Student: The target is the endoribonuclease YbeY from Acidobacteriota, possibly just one domain of it: MAPASDLVSFSATPRQIPRRAVRQFADTLRRRLAPAAAFHVLIADDRRLRRLNADFLGRNYAADVLAFPAGGGDTLGDIAISWQRAAEQAERMGHPLELELYTLMLHGLLHLLGMDHETDGGRMARREAAWRRRLGLPPARSRRGGATGVVRRPAAPRQEPPRS

The binder is a nanobody, and it starts as: QVQLVESGGGLVQPGGSLRLSCAASGIILKSYVVGWYRQAPGKQRELVARSVSDDFIIYADSVKGRFTISRDNDKSTVYLQMNSLKPEDTAVYYCNIGPPSNPGKPKFNSWGQGTQVTVSS

In silico complex, binder last:
Amino acid sequence: MAPASDLVSFSATPRQIPRRAVRQFADTLRRRLAPAAAFHVLIADDRRLRRLNADFLGRNYAADVLAFPAGGGDTLGDIAISWQRAAEQAERMGHPLELELYTLMLHGLLHLLGMDHETDGGRMARREAAWRRRLGLPPARSRRGGATGVVRRPAAPRQEPPRS
Amino acid sequence: QVQLVESGGGLVQPGGSLRLSCAASGIILKSYVVGWYRQAPGKQRELVARSVSDDFIIYADSVKGRFTISRDNDKSTVYLQMNSLKPEDTAVYYCNIGPPSNPGKPKFNSWGQGTQVTVSS
């Protein structure tokens, strides 16, 4: 029951990001999904996320969210988010930037909690959808006929697996 | 196989300084998150510092401004410079290295054996 540390850092972000609300949402995620361990969120720009994506994954584009697991102890790990990718997504979806930031924070936290939607038979997508409902977040892609949380995978430029 | 060897611990008076090193043979550090954790007797291991990159670093509130994590990717070595040491900094300090959990990378965590730091008058 230690008091929450500053869970969110902002770098190269515009003033219209409601920083107090974003920090409050991070604390909600901590209390509800990760009460025993800490995580940290960096809200940054495309340049930073491109560099991280290149250094860690060999990909030359700005990811919307990256997760960096820790080795245990009192820490789950770190999450980096591009506010610019989030802003573009929010504009396309017709809702506020902060809701997209919250969605990406949840997605990153589920990765830190060991959920990997590539290898889990859709388990992460189902759990993410349930948490979105509990947290009052918009459903993923429901307006377009229901592509589920896959949209939050960094639109990895990798081709789909070969089809025979 | 990744092996981590910590060194540089010892006995120091309050207000003193130490520099810990972690030799991380077998890996290219820039593709990994590096960190230092500590554990005092009877307590859980806690974060001291984590470095995702040179400009994405997290410090525990209790050490901010006094400790500095750094790395030398060419030497595969992680450092922790500890200044203005206090008795509450007494603990075993562990180096940790782990990749992100994003697709295509195996999850692993590597810990060293630890190095004792004792701050005592």

With each chain numbered sequentially, how does it sit?

Tutor: Every structure and binding effect here is computed rather than measured, and may be mistaken. The binder's V33, V52 and P100 gather around the target's F56, with V33 and V52 also meeting its F68. In CDR2, R50 forms a salt bridge with the target's D78, and D55 pairs with its R48 and R51. CDR3 reaches the target's P69 and E118, while the framework lies along its loop from G71 to D74.

Student: The first step is Y32F, in CDR1, where the binder's tyrosine only grazes the target's F56. Tell me plainly whether it is predicted to help or harm binding.

Tutor: Neither, really. The phenylalanine grazes F56 too, the pose shifts, and the binder's S101 leaves the target's P69. The hydroxyl seems to matter little, and the parent sequence stays.

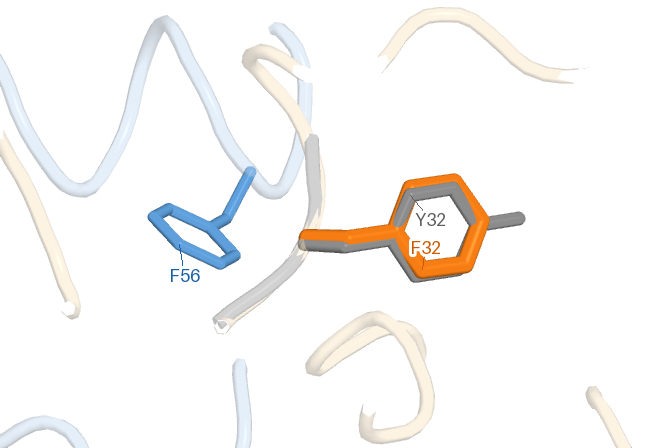
Y32F beside the target's F56, with the old side chain gray, the new one orange and target residues blue. Each close-up shows one of several predicted models, with close polar atoms joined by dashes; the text follows the consensus of the predictions, so the two can differ.

Student: Besides pairing with D78, the binder's R50 hydrogen-bonds to the target's F68 backbone and rests against its A70. Is R50E worth it?

Tutor: Probably not; binding is predicted to fall steeply, and no reliable placement emerges. The swap likely sacrifices both polar links while bringing a negative charge toward the acidic D78.

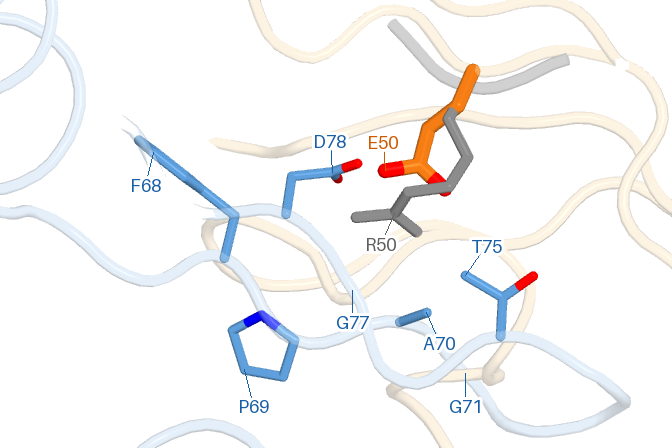
R50E laid onto the earlier pose, near the target's F68, A70 and D78.

Student: The binder's I58, in CDR2, leans on the target's H40. In which direction does I58T push predicted binding?

Tutor: Upward. Threonine keeps the H40 contact, and as the pose shifts, the binder's framework Y37 meets the target's T75. A smaller, polar side chain may sit more comfortably by the histidine. T58 joins the parent sequence.

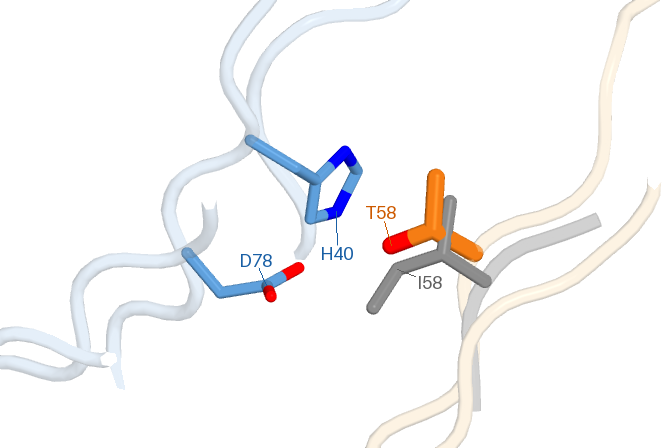
I58T with the target's H40 and D78.

Student: Back to the binder's R50, which touches the target's F68, A70 and D78. Does R50V help or harm in the prediction?

Tutor: It harms badly, leaving the binder without a convincing pose. Valine carries no charge, so repulsion alone cannot explain the trouble at this position. Losing arginine's reach and bonding is the likelier cause.

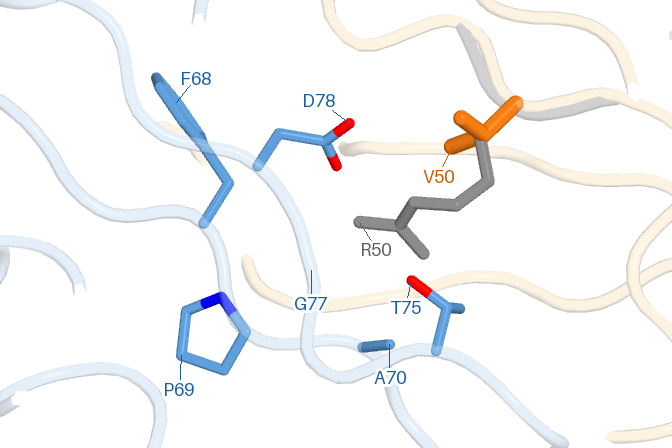
R50V laid onto the earlier pose, near the target's F68, A70 and D78.

Student: I'm thinking about T58N, replacing the binder's threonine against the target's H40. Worth it?

Tutor: Not for binding; no real change is expected. Asparagine still meets H40. In a shifted pose, the binder's F56 gains the target's L52, while the binder's N102 loses the target's L57. Either small polar residue appears acceptable, and T58 stays.

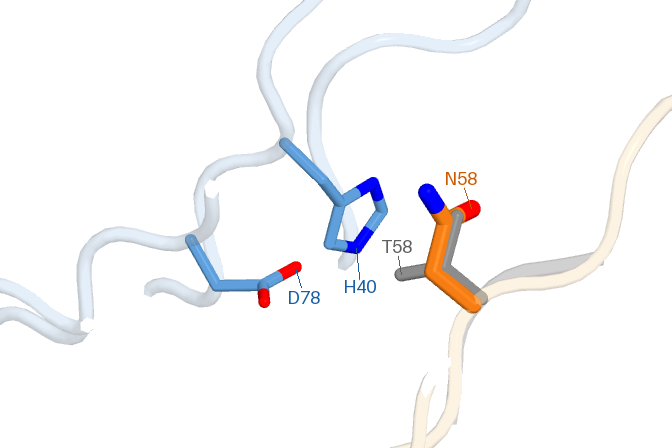
T58N with the target's H40 and D78.

Student: Which way does R50M push predicted binding? It replaces the binder's arginine that links the target's D78 and F68 backbone.

Tutor: Sharply downward, with no dependable pose. Methionine is long and flexible, but has neither a positive charge nor a side-chain hydrogen-bond donor. That suggests length alone cannot stand in for arginine's tip.

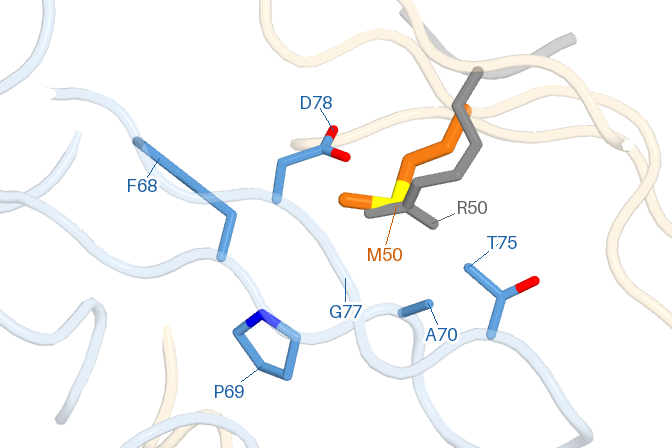
R50M near the target's F68, A70 and D78.

Student: Next is S31N+R50D+V52Y. The binder's S31 hydrogen-bonds to the target's D55 backbone, R50 pairs with its D78, and V52 nestles against its F56, F68 and D78. Help or harm?

Tutor: Heavy harm is predicted, and the binding arrangement becomes uncertain. Losing R50 could suffice, given the earlier swaps there. Tyrosine might also crowd the space valine fills, but these effects cannot be separated.

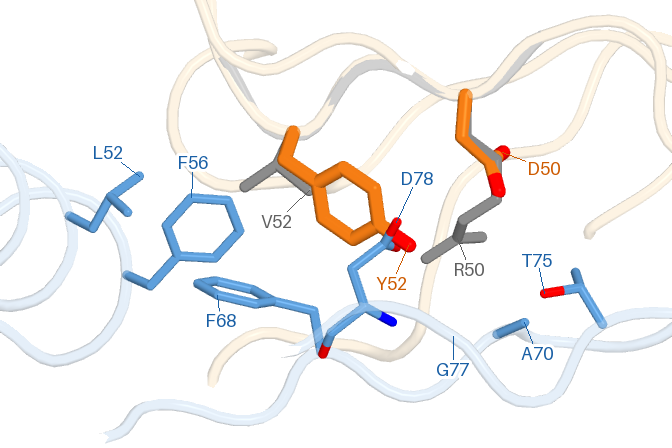
V52Y and R50D laid onto the earlier pose, near the target's F56, F68 and D78.

Student: In CDR1, the binder's K30 forms a salt bridge with the target's D55. Is K30R worthwhile?

Tutor: Not for binding, which is expected to stay about level. Arginine touches D55 without the salt bridge. The pose shifts, and the binder's N102 and W111 lose the target's L57 and G72, respectively. That bridge may contribute little, and K30 remains.

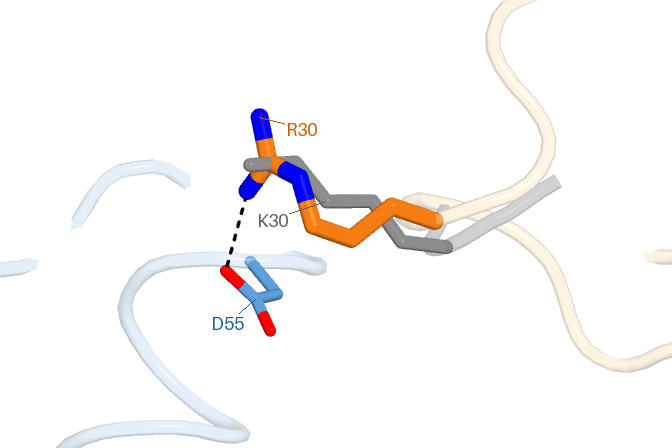
K30R beside the target's D55.

Student: And T58L, at the binder's contact with the target's H40: which direction?

Tutor: Downward, by prediction. Leucine still touches H40, but the pose moves and the binder's Y37 loses the target's T75. The binder's E46 also leaves the target's like-charged D74, evidently without making up the loss. Since threonine and asparagine fare better than leucine, and threonine beats isoleucine, this spot seems to prefer small polar residues to larger greasy ones.

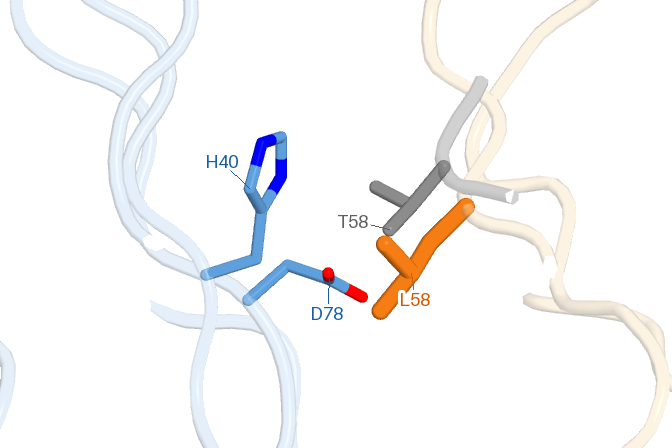
T58L with the target's H40 and D78.

Student: The binder's P99, in CDR3, has no steady contact with the target. Does P99S help or harm?

Tutor: It is predicted to help. Serine only brushes the target's P69, but the pose shifts and the binder's N109 gains a hydrogen bond to the target's G71 backbone. Proline restricts the backbone, so removing it may let the loop settle better. S99 is carried forward.

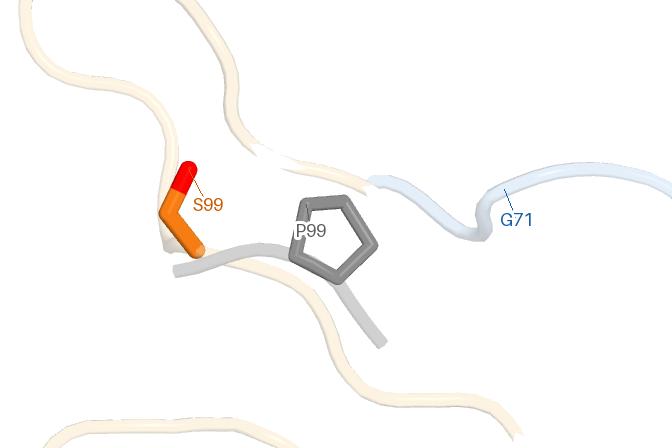
P99S with the target's G71.

Student: Consider Y32F+P100A+S101Y. The binder's Y32 grazes the target's F56, and P100 now touches its F56, L57 and F68. S101 lies against its A67 and P69, bonding backbone to backbone with A67 and hydrogen-bonding to its H111. Worth it?

Tutor: Probably, yes; a gain in binding is predicted. F32 still grazes F56, and A100 keeps F56 and F68. Y101 retains the A67 backbone bond, spreads across A67, P69, H111 and D116, and hydrogen-bonds to D116, though the binder's N109 loses its bond to G71. The broad ring and its hydroxyl are a plausible source of the gain, but no swap is isolated here. All three enter the parent sequence.

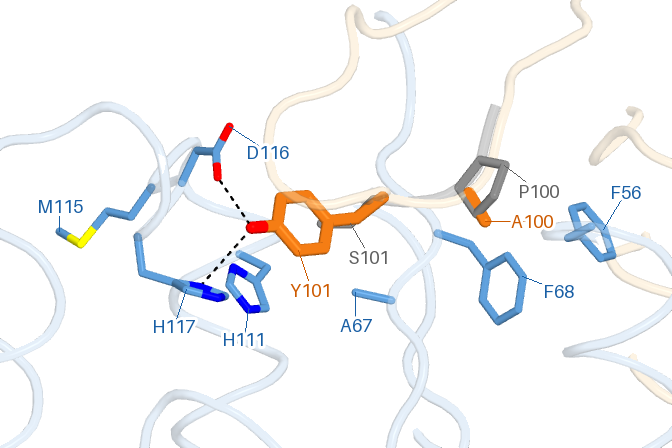
S101Y and P100A among the target's F56, A67, F68, H111 and D116.

Student: Then F32Y+A100P+Y101E. The binder's F32 skims the target's F56, A100 meets its F56 and F68, and Y101 spans its A67, P69, H111 and D116. Which way does predicted binding go?

Tutor: Downward. Y32 still skims F56, P100 holds only F56, and E101 merely brushes the target's L57. The binder's N109 regains its G71 bond, but its P103 and G104 lose the target's E118 and D116. Glutamate may be unwelcome near those acids, although the restored proline could contribute.

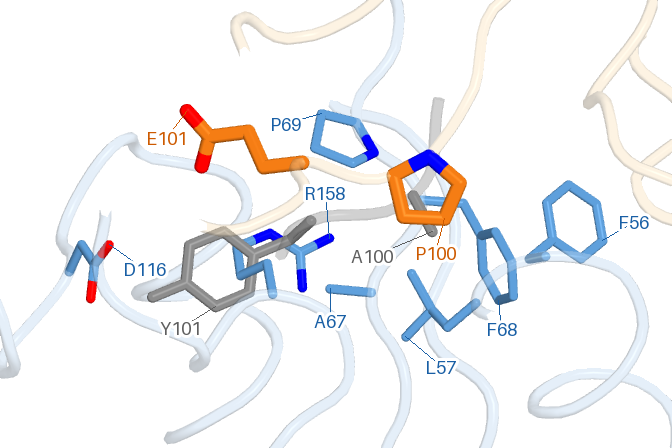
Y101E and A100P near the target's F56, L57, F68 and D116.

Student: What about F32Y alone, where the binder hardly reaches the target's F56? Help or harm?

Tutor: Neither, according to the prediction. The light contact persists, though the binder's D55 loses its backbone hydrogen bond to the target's R48. Position 32 therefore probably explains little of the previous two results. F32 stays.

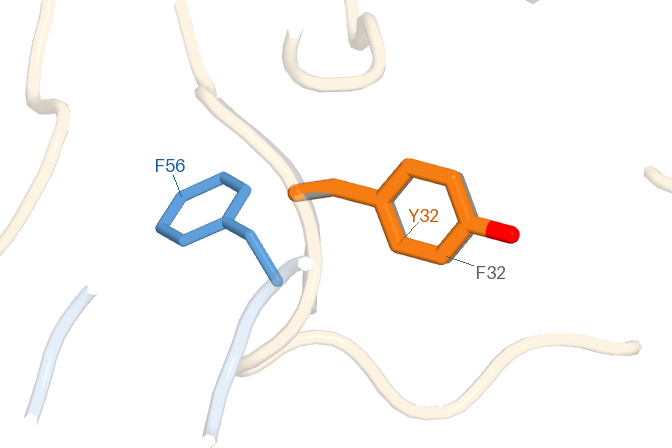
F32Y beside the target's F56.

Student: I'm weighing F56G+Y101K+P103H. The binder's own F56, in CDR2, lies on the target's L42 and D78, Y101 covers the patch from A67 to D116, and P103 touches the target's E118. Worth it?

Tutor: Probably not; a large fall in binding is predicted. G56 scarcely reaches L42. K101 keeps the A67 backbone bond and touches P69, H111 and D116, but lacks tyrosine's hydrogen bond to D116, while H103 gains one to E118. CDR2 rearranges: V52 trades the target's F56 for L52, and D55 loosens its hold on R48, with new hydrogen bonds from S53 to the target's R48 and D55 to its S11. Losing both aromatic rings may cost more than those bonds return, though no single swap can be blamed.

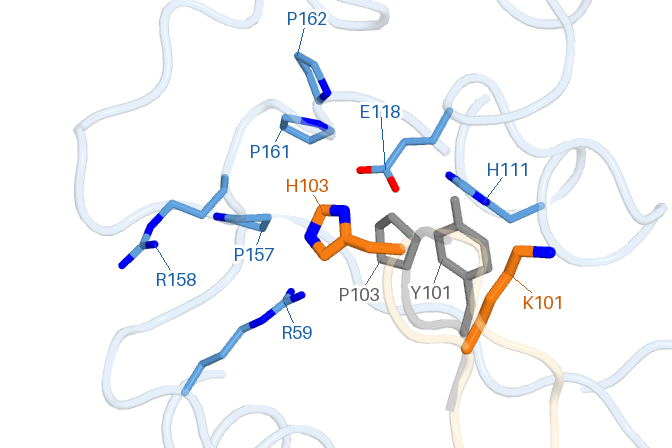
Y101K and P103H with target residues including R59, H111 and E118.

Student: In V33I+V52D+Y101N, both of the binder's valines start out against the target's F56 and F68, with V52 also at its D78, and Y101 bonds to its A67 and D116. In which direction does this push binding?

Tutor: Far downward in the prediction, with no trustworthy pose. Aspartate would put a negative charge beside aromatic rings and D78, asparagine offers less surface than tyrosine, and isoleucine adds bulk. Any of these could contribute.

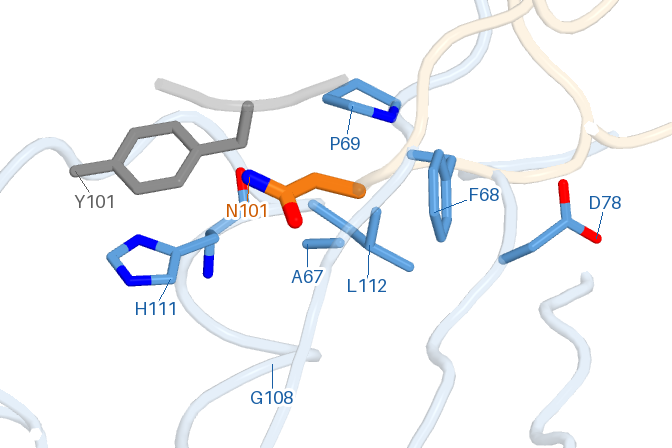
Y101N laid onto the earlier pose, near the target's A67, F68, P69 and H111.

Student: The binder's N102, in CDR3, touches the target's L57 and hydrogen-bonds to its R59. Does N102D help or harm?

Tutor: Neither; predicted binding holds about steady. Aspartate keeps L57 and forms a salt bridge with R59. Elsewhere, the binder's K30 pairs with the target's D55, while the binder's D55 loses its backbone bond to R48. The new charge pair may barely repay the water it displaces, and N102 stays.

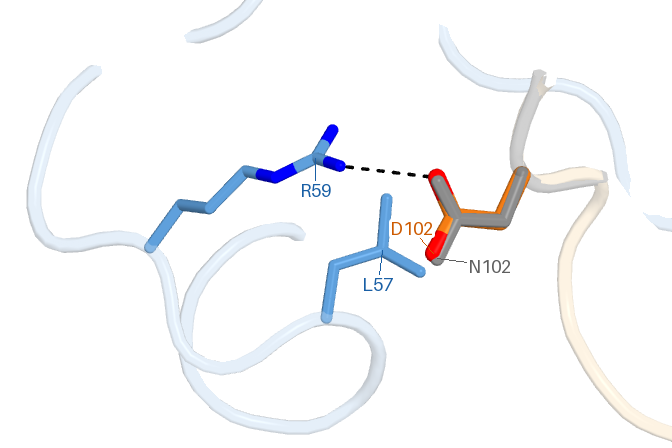
N102D with the target's L57 and R59.

Student: Which design comes out best overall?

Tutor: The one carrying Y32F+I58T+P99S+P100A+S101Y. It is predicted to bind far better than the start, with a confidently modelled interface: QVQLVESGGGLVQPGGSLRLSCAASGIILKSFVVGWYRQAPGKQRELVARSVSDDFITYADSVKGRFTISRDNDKSTVYLQMNSLKPEDTAVYYCNIGSAYNPGKPKFNSWGQGTQVTVSS

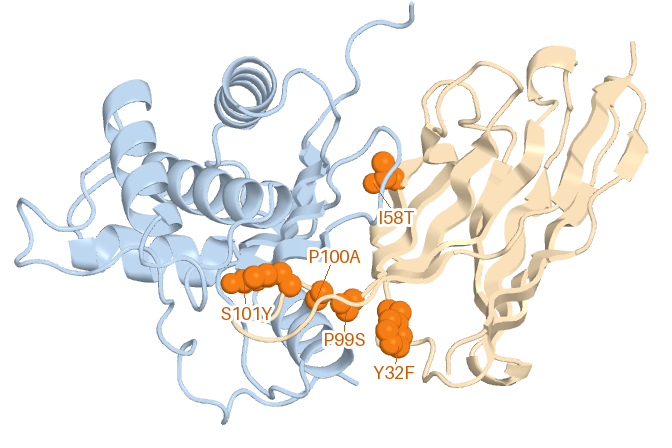
The final complex, with the target pale blue, the binder pale orange and side chains that differ from the start as orange spheres.

Student: So what does this target want from a binder?

Tutor: The predictions most clearly favor arginine at binder position 50, linking the target's D78 and F68 backbone. They favor a small polar residue at 58, beside the target's H40, and serine over proline at 99.

The best design also sets compact nonpolar residues, V33, V52 and A100, against the target's F56 and F68. Its own F56 covers the target's L42, its D55 pairs with R48, and its Y101 reaches from A67 to D116. Support for these choices comes from modelled contacts and combined swaps, so it is less certain. The alternatives at 30, 32 and 102 make little predicted difference.

The predictions argue against replacing R50 or putting a larger hydrophobic residue at 58. More tentatively, they discourage stripping the aromatic rings from binder positions 56 and 101, or placing acidic side chains near the target's D78 and D116.